Substitutions in a minibinder against HPr

The binder covers a mostly helical face of the phosphocarrier protein HPr from Bacteroidota, where nonpolar side chains lie beside polar and positively charged ones.

Target sequence: MISKDYVIYSAAGIHARPATALIKLAKTYQSVISLKKGDKTVRLNSMLNILAMATQAGDTLTVLVEGPDETEAAAAIDTFFTEQLKNL

Starting binder, 93 residues: SAFSVKAEIKKLDAEIRKAIAETGNANLKKFLKKLLDVKDYYEDAAREGAGGEGPIEDSDLSDFQYELLKDFLIEAEALVKKLVRDIALGIPQ

Modelled complex:
């Protein structure tokens, strides 16, 4: 299992466009990818799960990756969040 | 009987708006408005794929967007119907 924290800087948090792209990216891997904030953990496989996290600017999200391709999946997720921050 | 994205979008929109009108809970209202934003995003994406003209059709979405929208519509409809029923019955949220 690989775990890494990301701080969300977007004023809207993770809204529909980046959420759709993130779900699409996650589906290309066999690993189970989850989002954690506080005591809440949800699978990164549905739009409703992302909305339920209620992410805001300044929130820290933990991404959890576990599976046969977890190293590749975690690297792809890291690149996604780095690009998102860069476009702020 | 066949699943129709166009019909389910209309149905979900009406039910979300009903729940917004009926709830006194500000946090629930914010969440329901976010559901509308996601619905609007997929409508806009489908309209963009159709060249910005005419009515939205199921075939105007990419395969991935269609599957994600379908899952979203099924899950959101179930959630909103439960919320509307609970509000009408006075069940706490």
């Amino acid at each position: 299992m690989i775990s890494k924290d990301y701080v969300i800087y977007s004023a809207a948090g993770i809204h529909a466009r980046p959420a759709t792209a993130l779900i699409k990216l996650a589906k290309t891997y066999q690993s189970v990818i989850s989002l954690k904030k506080g005591d809440k953990t949800v699978r990164l496989n549905s739009m409703l799960n992302i909305l339920a996290m209620a992410t805001q600017a300044g929130d820290t999200l933990t991404v959890l990756v576990e599976g046969p391709d977890e190293t590749e999946a975690a690297a792809a997720i890291d690149t996604f969040f780095t690009e998102q921050l860069k476009n702020l | 009987s066949a699943f129709s994205v166009k019909a389910e979008i209309k149905k979900l929109d009406a039910e979300i708006r009903k729940a917004i009108a009926e709830t006194g809970n500000a946090n629930l209202k914010k969440f329901l408005k976010k559901l509308l934003d996601v619905k609007d995003y997929y409508e806009d994406a489908a309209r963009e794929g159709a060249g910005g003209e005419g009515p939205i059709e199921d075939s105007d979405l990419s395969d991935f967007q269609y599957e994600l929208l379908k899952d979203f519509l099924i899950e959101a409809e179930a959630l909103v119907k439960k919320l509307v029923r609970d509000i009408a019955l006075g069940i706490p949220q």

The structures and outcomes here come from computer prediction, so they are plausible estimates and have not been measured. Each trial alters the current lead, the best binder so far, and is compared with it.

Trial 1. How does F31→L affect recognition of the target? Result: Predicted recognition suffers greatly. In the starting binder, F31 on helix 2 rests against the target's L51, whereas the variant has no reliable bound arrangement. Leucine is also nonpolar, but may be too small to replace the ring.

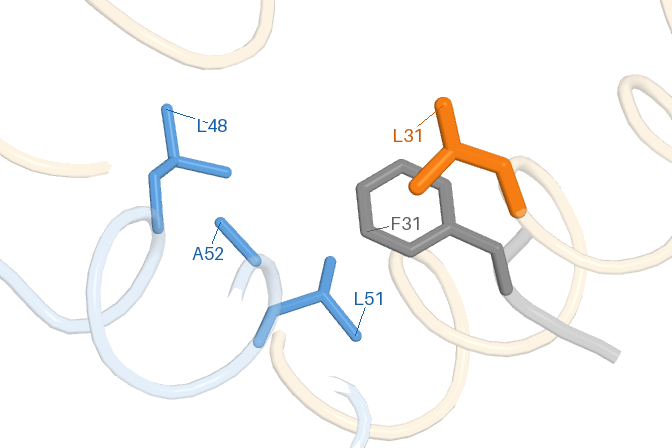
F31→L beside target residues L48, L51 and A52, with the old side chain gray, the new one orange and the target's residues blue. These views use one predicted model apiece and draw its polar contacts as dashes; the text goes by what most predictions agree on, which may be fewer bonds.

Trial 2. What is the expected effect of Y42→R with F64→N? Result: They are expected to diminish binding sharply. Y42 on helix 2 hydrogen-bonds to the target's T20 and touches M47, while F64 on helix 3 lies across the target's I23, K24 and K27. With both rings replaced by polar side chains, the binder cannot be placed confidently. Either change could be responsible.

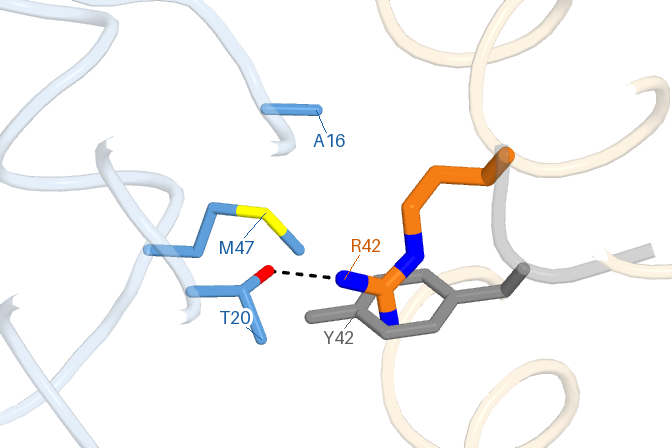
Y42→R near target residues A16, T20 and M47.

Trial 3. Would swapping the current lead for the Y42→V variant improve binding? Result: No, it is a large predicted setback, with no dependable complex. Valine lacks the hydroxyl that bonds to the target's T20 and probably falls short of M47.

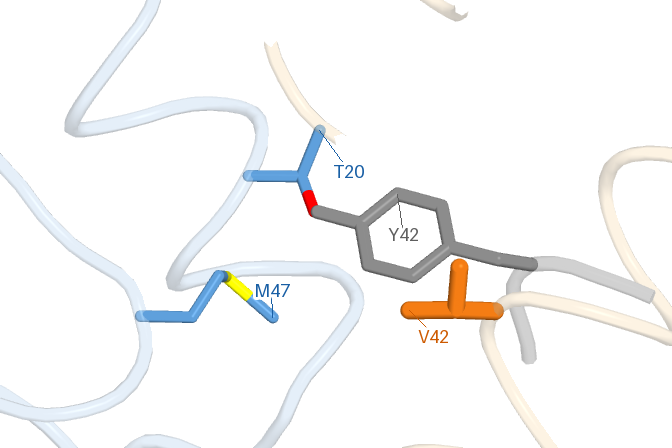
Y42→V near target residues T20 and M47.

Trial 4. What does Y41→S do to recognition? Result: Modelled recognition is far poorer. Y41 on helix 2 covers the target's A16 and R17, and with serine the binder's placement becomes uncertain. A small polar side chain presumably cannot replace that broad surface.

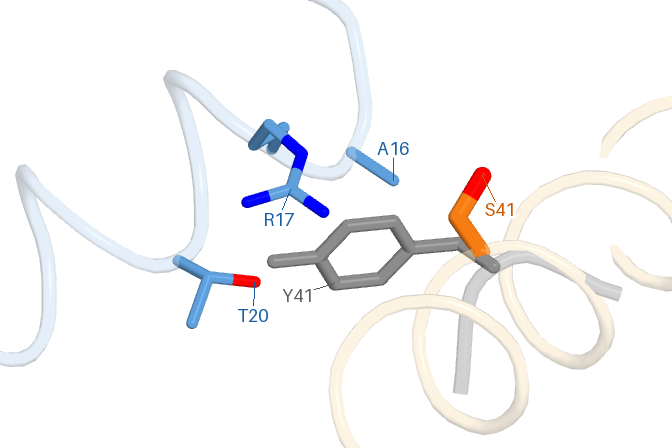
Y41→S near target residues A16, R17 and T20.

Trial 5. What should F31→Y do to binding? Result: It is expected to diminish binding. Tyrosine meets the target's L51 just as phenylalanine does, so the contacts do not explain the loss. The added hydroxyl may be unwelcome in these nonpolar surroundings.

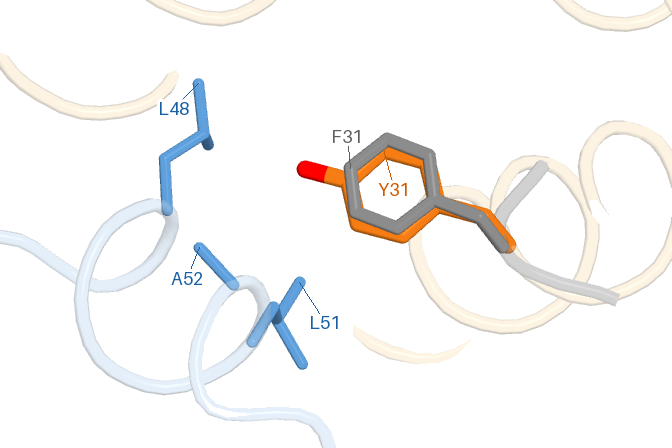
F31→Y near target residues L48, L51 and A52.

Trial 6. Would Y41→F with F64→H make a better binder? Result: No, a setback is predicted. F41 keeps the contacts with the target's A16 and R17. H64 holds only the target's K24, giving up I23 and K27, and the binder's L68 also leaves I23. This points toward histidine, although the two substitutions are not separated here.

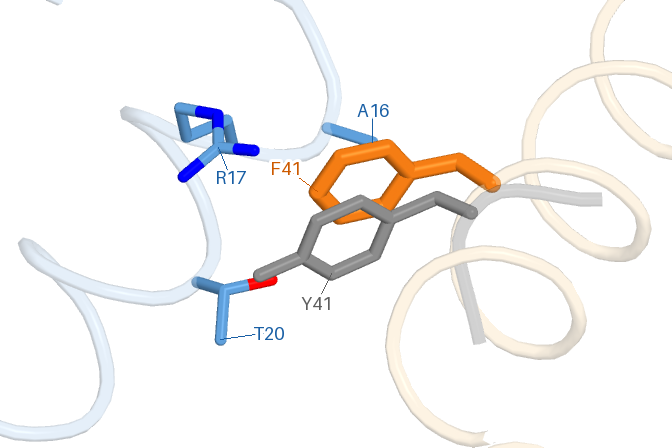
Y41→F near target residues A16, R17 and T20.

Trial 7. How does the binder recognise the target with Y41→W and L68→S? Result: Predicted recognition suffers badly, and no reliable complex emerges. Tryptophan may crowd the target's A16 and R17, while serine removes most of the helix 3 side chain that covers the target's T20 and I23. Their shares of the loss are unknown.

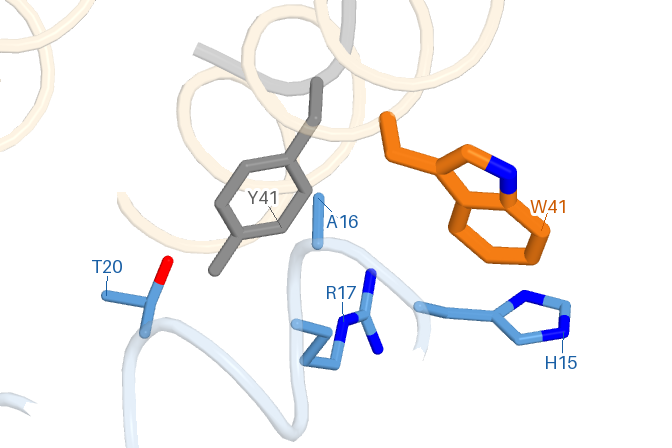
Y41→W near target residues H15, A16, R17 and T20.

Trial 8. What effect is expected from F64→R with L68→Y? Result: Binding is expected to weaken. R64 makes no lasting contact, perhaps because its positive charge is repelled by the target's K24 and K27. Y68 only grazes the target's T20 and no longer covers I23. A new contact between the binder's L35 and the target's L51 does not appear to compensate.

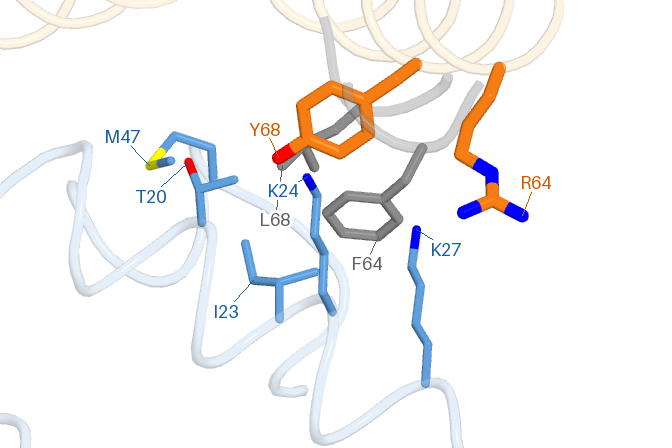
L68→Y and F64→R near target residues T20, I23, K24, K27 and M47.

Trial 9. Would the L68→I variant improve on the current lead? Result: No, it is predicted to be a lateral change. Isoleucine, equally large and nonpolar, keeps the target's I23 but loses T20, apparently at little cost in this design. The starting binder remains the current lead.

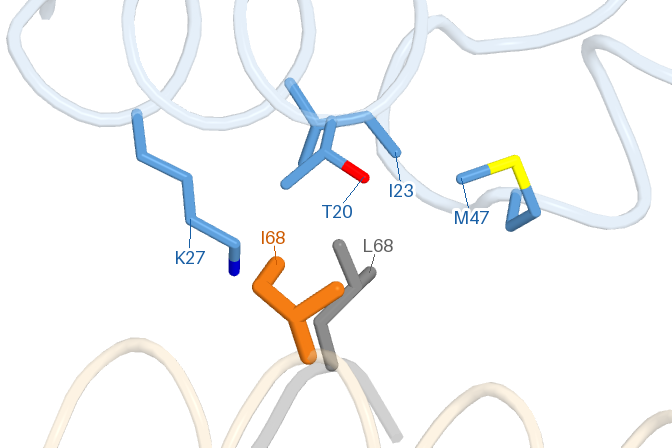
L68→I near target residues T20, I23, K27 and M47.

Trial 10. How does K34→M affect recognition? Result: Predicted recognition improves greatly, and this variant becomes the current lead. K34 on helix 2 only brushes the target's L51, while methionine lightly touches I14, L51 and A54. Elsewhere, the binder's F31 gains the target's A52, its L35 gains L51, and its D37 hydrogen-bonds to the backbone of A16. The binder's V38 loses L51, and its Y42 loses both T20 and M47. Removing a charge beside this nonpolar patch may let helix 2 settle differently.

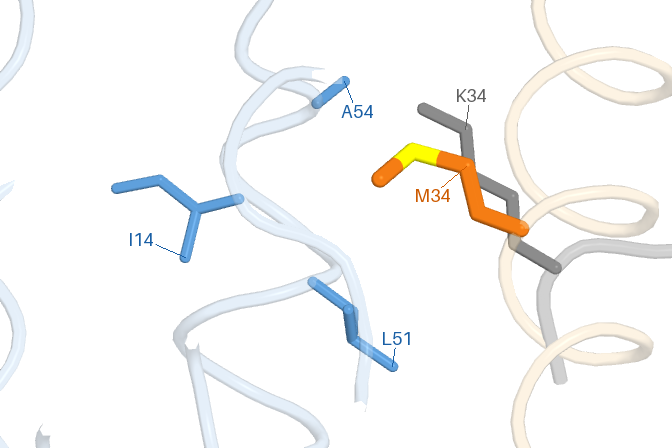
K34→M near target residues I14, L51 and A54.

Trial 11. What is the expected effect of L68→I now that M34 is present? Result: It is expected to diminish binding severely. L68 here spans the target's T20, I23 and M47, but isoleucine reaches only I23. The binder's F31, L35 and D37 lose the contacts they just gained, while its V38 meets the target's A16 and L51 and its Y42 bonds to T20 again. The newer arrangement seems to depend on leucine's shape, so a substitution tolerated earlier becomes costly.

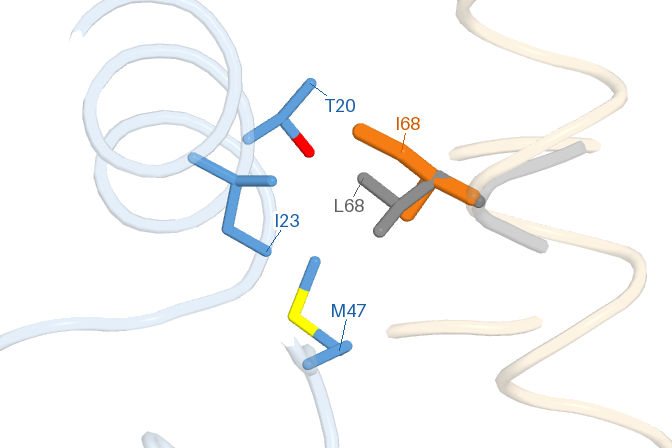
L68→I near target residues T20, I23 and M47.

Trial 12. Would F64→H alone improve the current lead? Result: No, it is a major predicted setback, leaving the bound position uncertain. Histidine's smaller, more polar ring is probably a poor partner for the target's I23 and the hydrocarbon stems of K24 and K27.

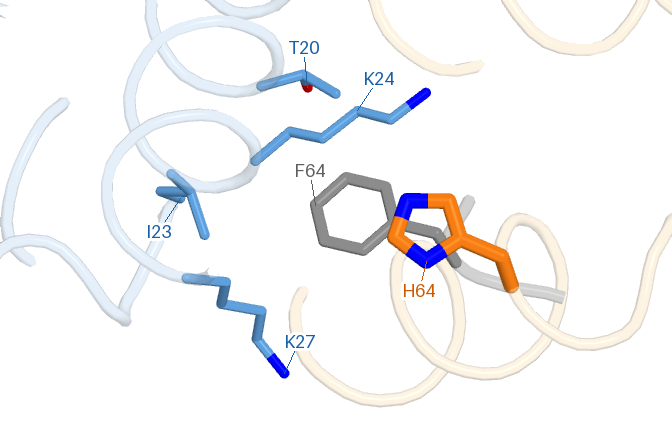
F64→H, laid onto the earlier design's pose, near target residues T20, I23, K24 and K27.

Trial 13. What do K30→F and A76→F do to recognition? Result: Modelled recognition improves, and both join M34 in the current lead. On helix 2, K30 has no persistent contact, whereas F30 rests on the target's A54. On helix 3, F76 only skims the target's L48, as alanine does. The binder's M34 gains L48 and A52, and its D37 settles against A16, while its F31 loses A52, its L35 loses L51 and its V38 loses M47. Wider nonpolar coverage may explain the gain, but neither substitution can be credited alone.

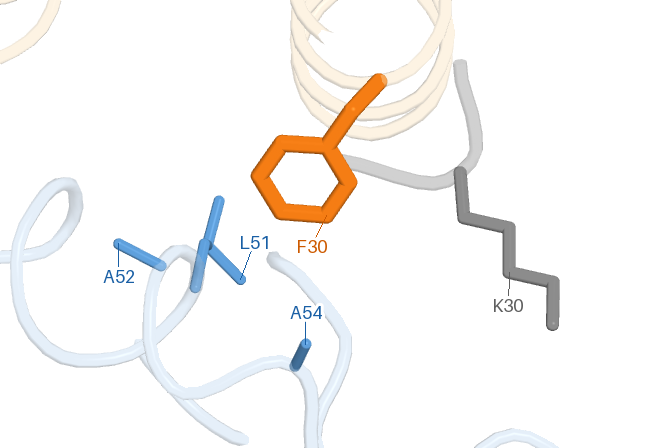
K30→F near target residues L51, A52 and A54.

Trial 14. What should be expected of F64→Q? Result: It is expected to diminish binding greatly, and no trustworthy complex forms in the prediction. A flexible amide replaces the ring lying on the target's I23, K24 and K27, again suggesting that this spot needs a broad nonpolar surface.

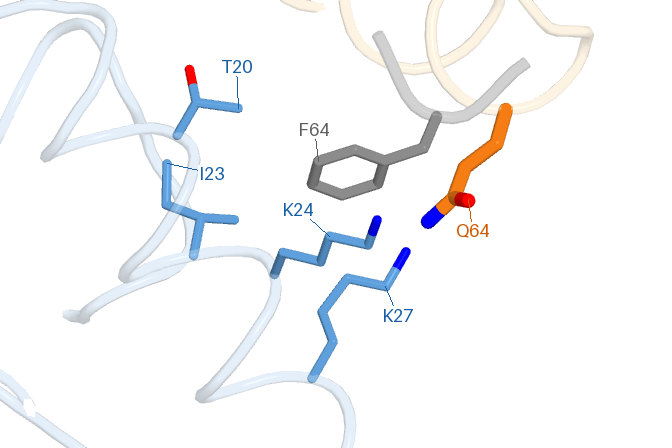
F64→Q, laid onto the earlier design's pose, near target residues T20, I23, K24 and K27.

Trial 15. Would swapping in V38→A with F72→Y be an improvement? Result: No, it is a predicted setback. V38 on helix 2 lightly touches the target's A16, M47 and L51, and alanine retains only A16. On helix 3, Y72 keeps phenylalanine's contacts with the target's M47 and L48 and adds L51. The binder's F76 presses closer to L48, but its M34 loses that residue. A gap left by alanine or a poorly accommodated hydroxyl could outweigh the added contacts.

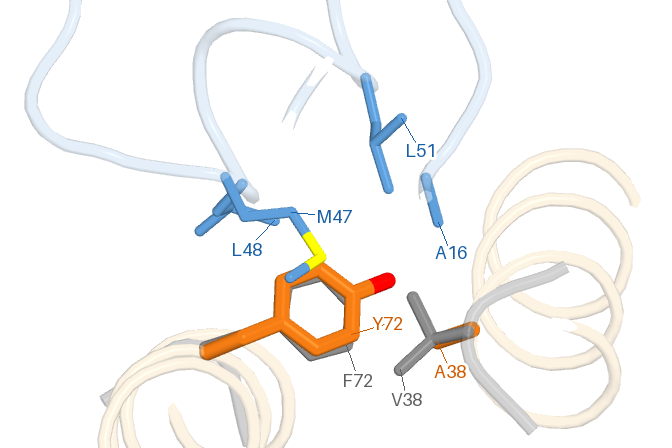
F72→Y and V38→A near target residues A16, M47, L48 and L51.

Trial 16. How do L68→I and E77→F affect recognition? Result: Predicted recognition suffers greatly, with no settled binding position. E77 on helix 3 has no stable target contact to lose, whereas L68 covers the target's T20, I23 and M47. Trial 11 makes isoleucine the likelier cause, though F77 may contribute.

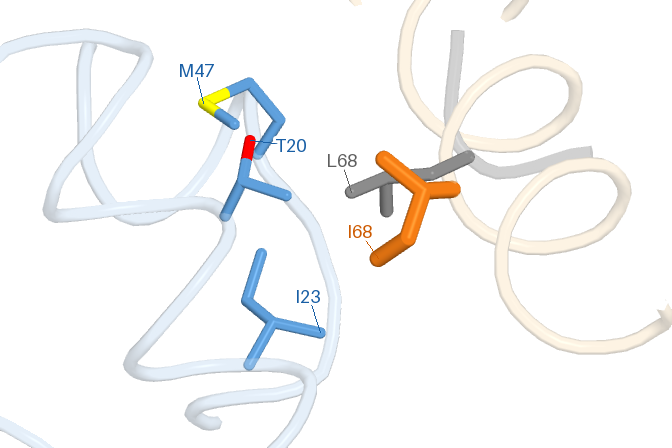
L68→I near target residues T20, I23 and M47.

Trial 17. What is the expected effect of Y41→L with E75→L? Result: Binding is expected to fall steeply, and the complex becomes uncertain. Y41 now covers the target's A16, R17 and T20, while E75 on helix 3 just reaches the target's S46 and L48. Losing the ring is a plausible cause, but losing the charge may also matter.

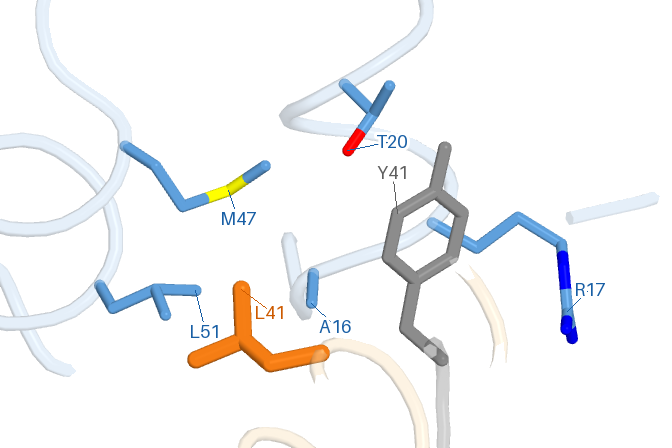
Y41→L near target residues A16, R17, T20, M47 and L51.

Trial 18. Would F30→I with L68→K improve on the current lead? Result: No, a large setback is predicted, without a credible bound arrangement. Isoleucine removes the ring resting on the target's A54, and lysine brings a charge toward the target's nonpolar I23 and M47. Either could unseat the binder.

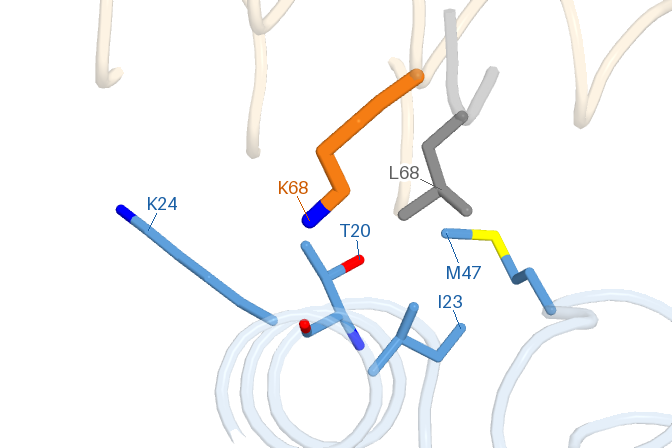
L68→K, laid onto the earlier design's pose, near target residues T20, I23, K24 and M47.

The best design overall comes from trial 13 and carries K30→F, K34→M and A76→F. It is predicted to bind far better than the starting binder, with a confidently modelled interface.

Final binder: SAFSVKAEIKKLDAEIRKAIAETGNANLKFFLKMLLDVKDYYEDAAREGAGGEGPIEDSDLSDFQYELLKDFLIEFEALVKKLVRDIALGIPQ

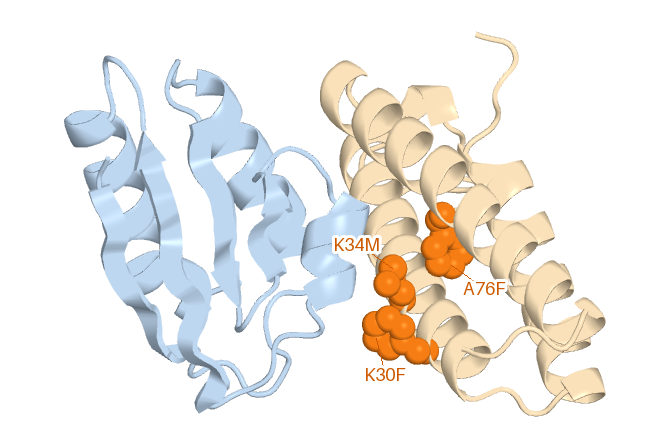
The whole final complex, with the target pale blue, the binder pale orange and the side chains that differ from the start as orange spheres.

What does this target want from a binder? The predictions favor nonpolar cover for the target's patch running from M47 to A54. Binder M34 meets L48, L51 and A52, binder F72 meets M47 and L48, and binder L79 meets L48. Binder F30 extends the cover to A54, although its benefit is seen only together with F76.

Across the rest of the site, they favor the binder's Y41 over A16, R17 and T20, its F64 over I23, K24 and K27, and its L68 over T20, I23 and M47. The binder's D37 supplies hydrogen bonds to the target's H15 and the backbone of A16.

The predictions argue against lysine at binder position 34, polar or charged side chains at 64 and 68, and isoleucine at 68 once M34 is present. They also favor keeping F31 and the tyrosines at 41 and 42, although Y42 is varied only in the starting design and loses its target contacts when M34 arrives.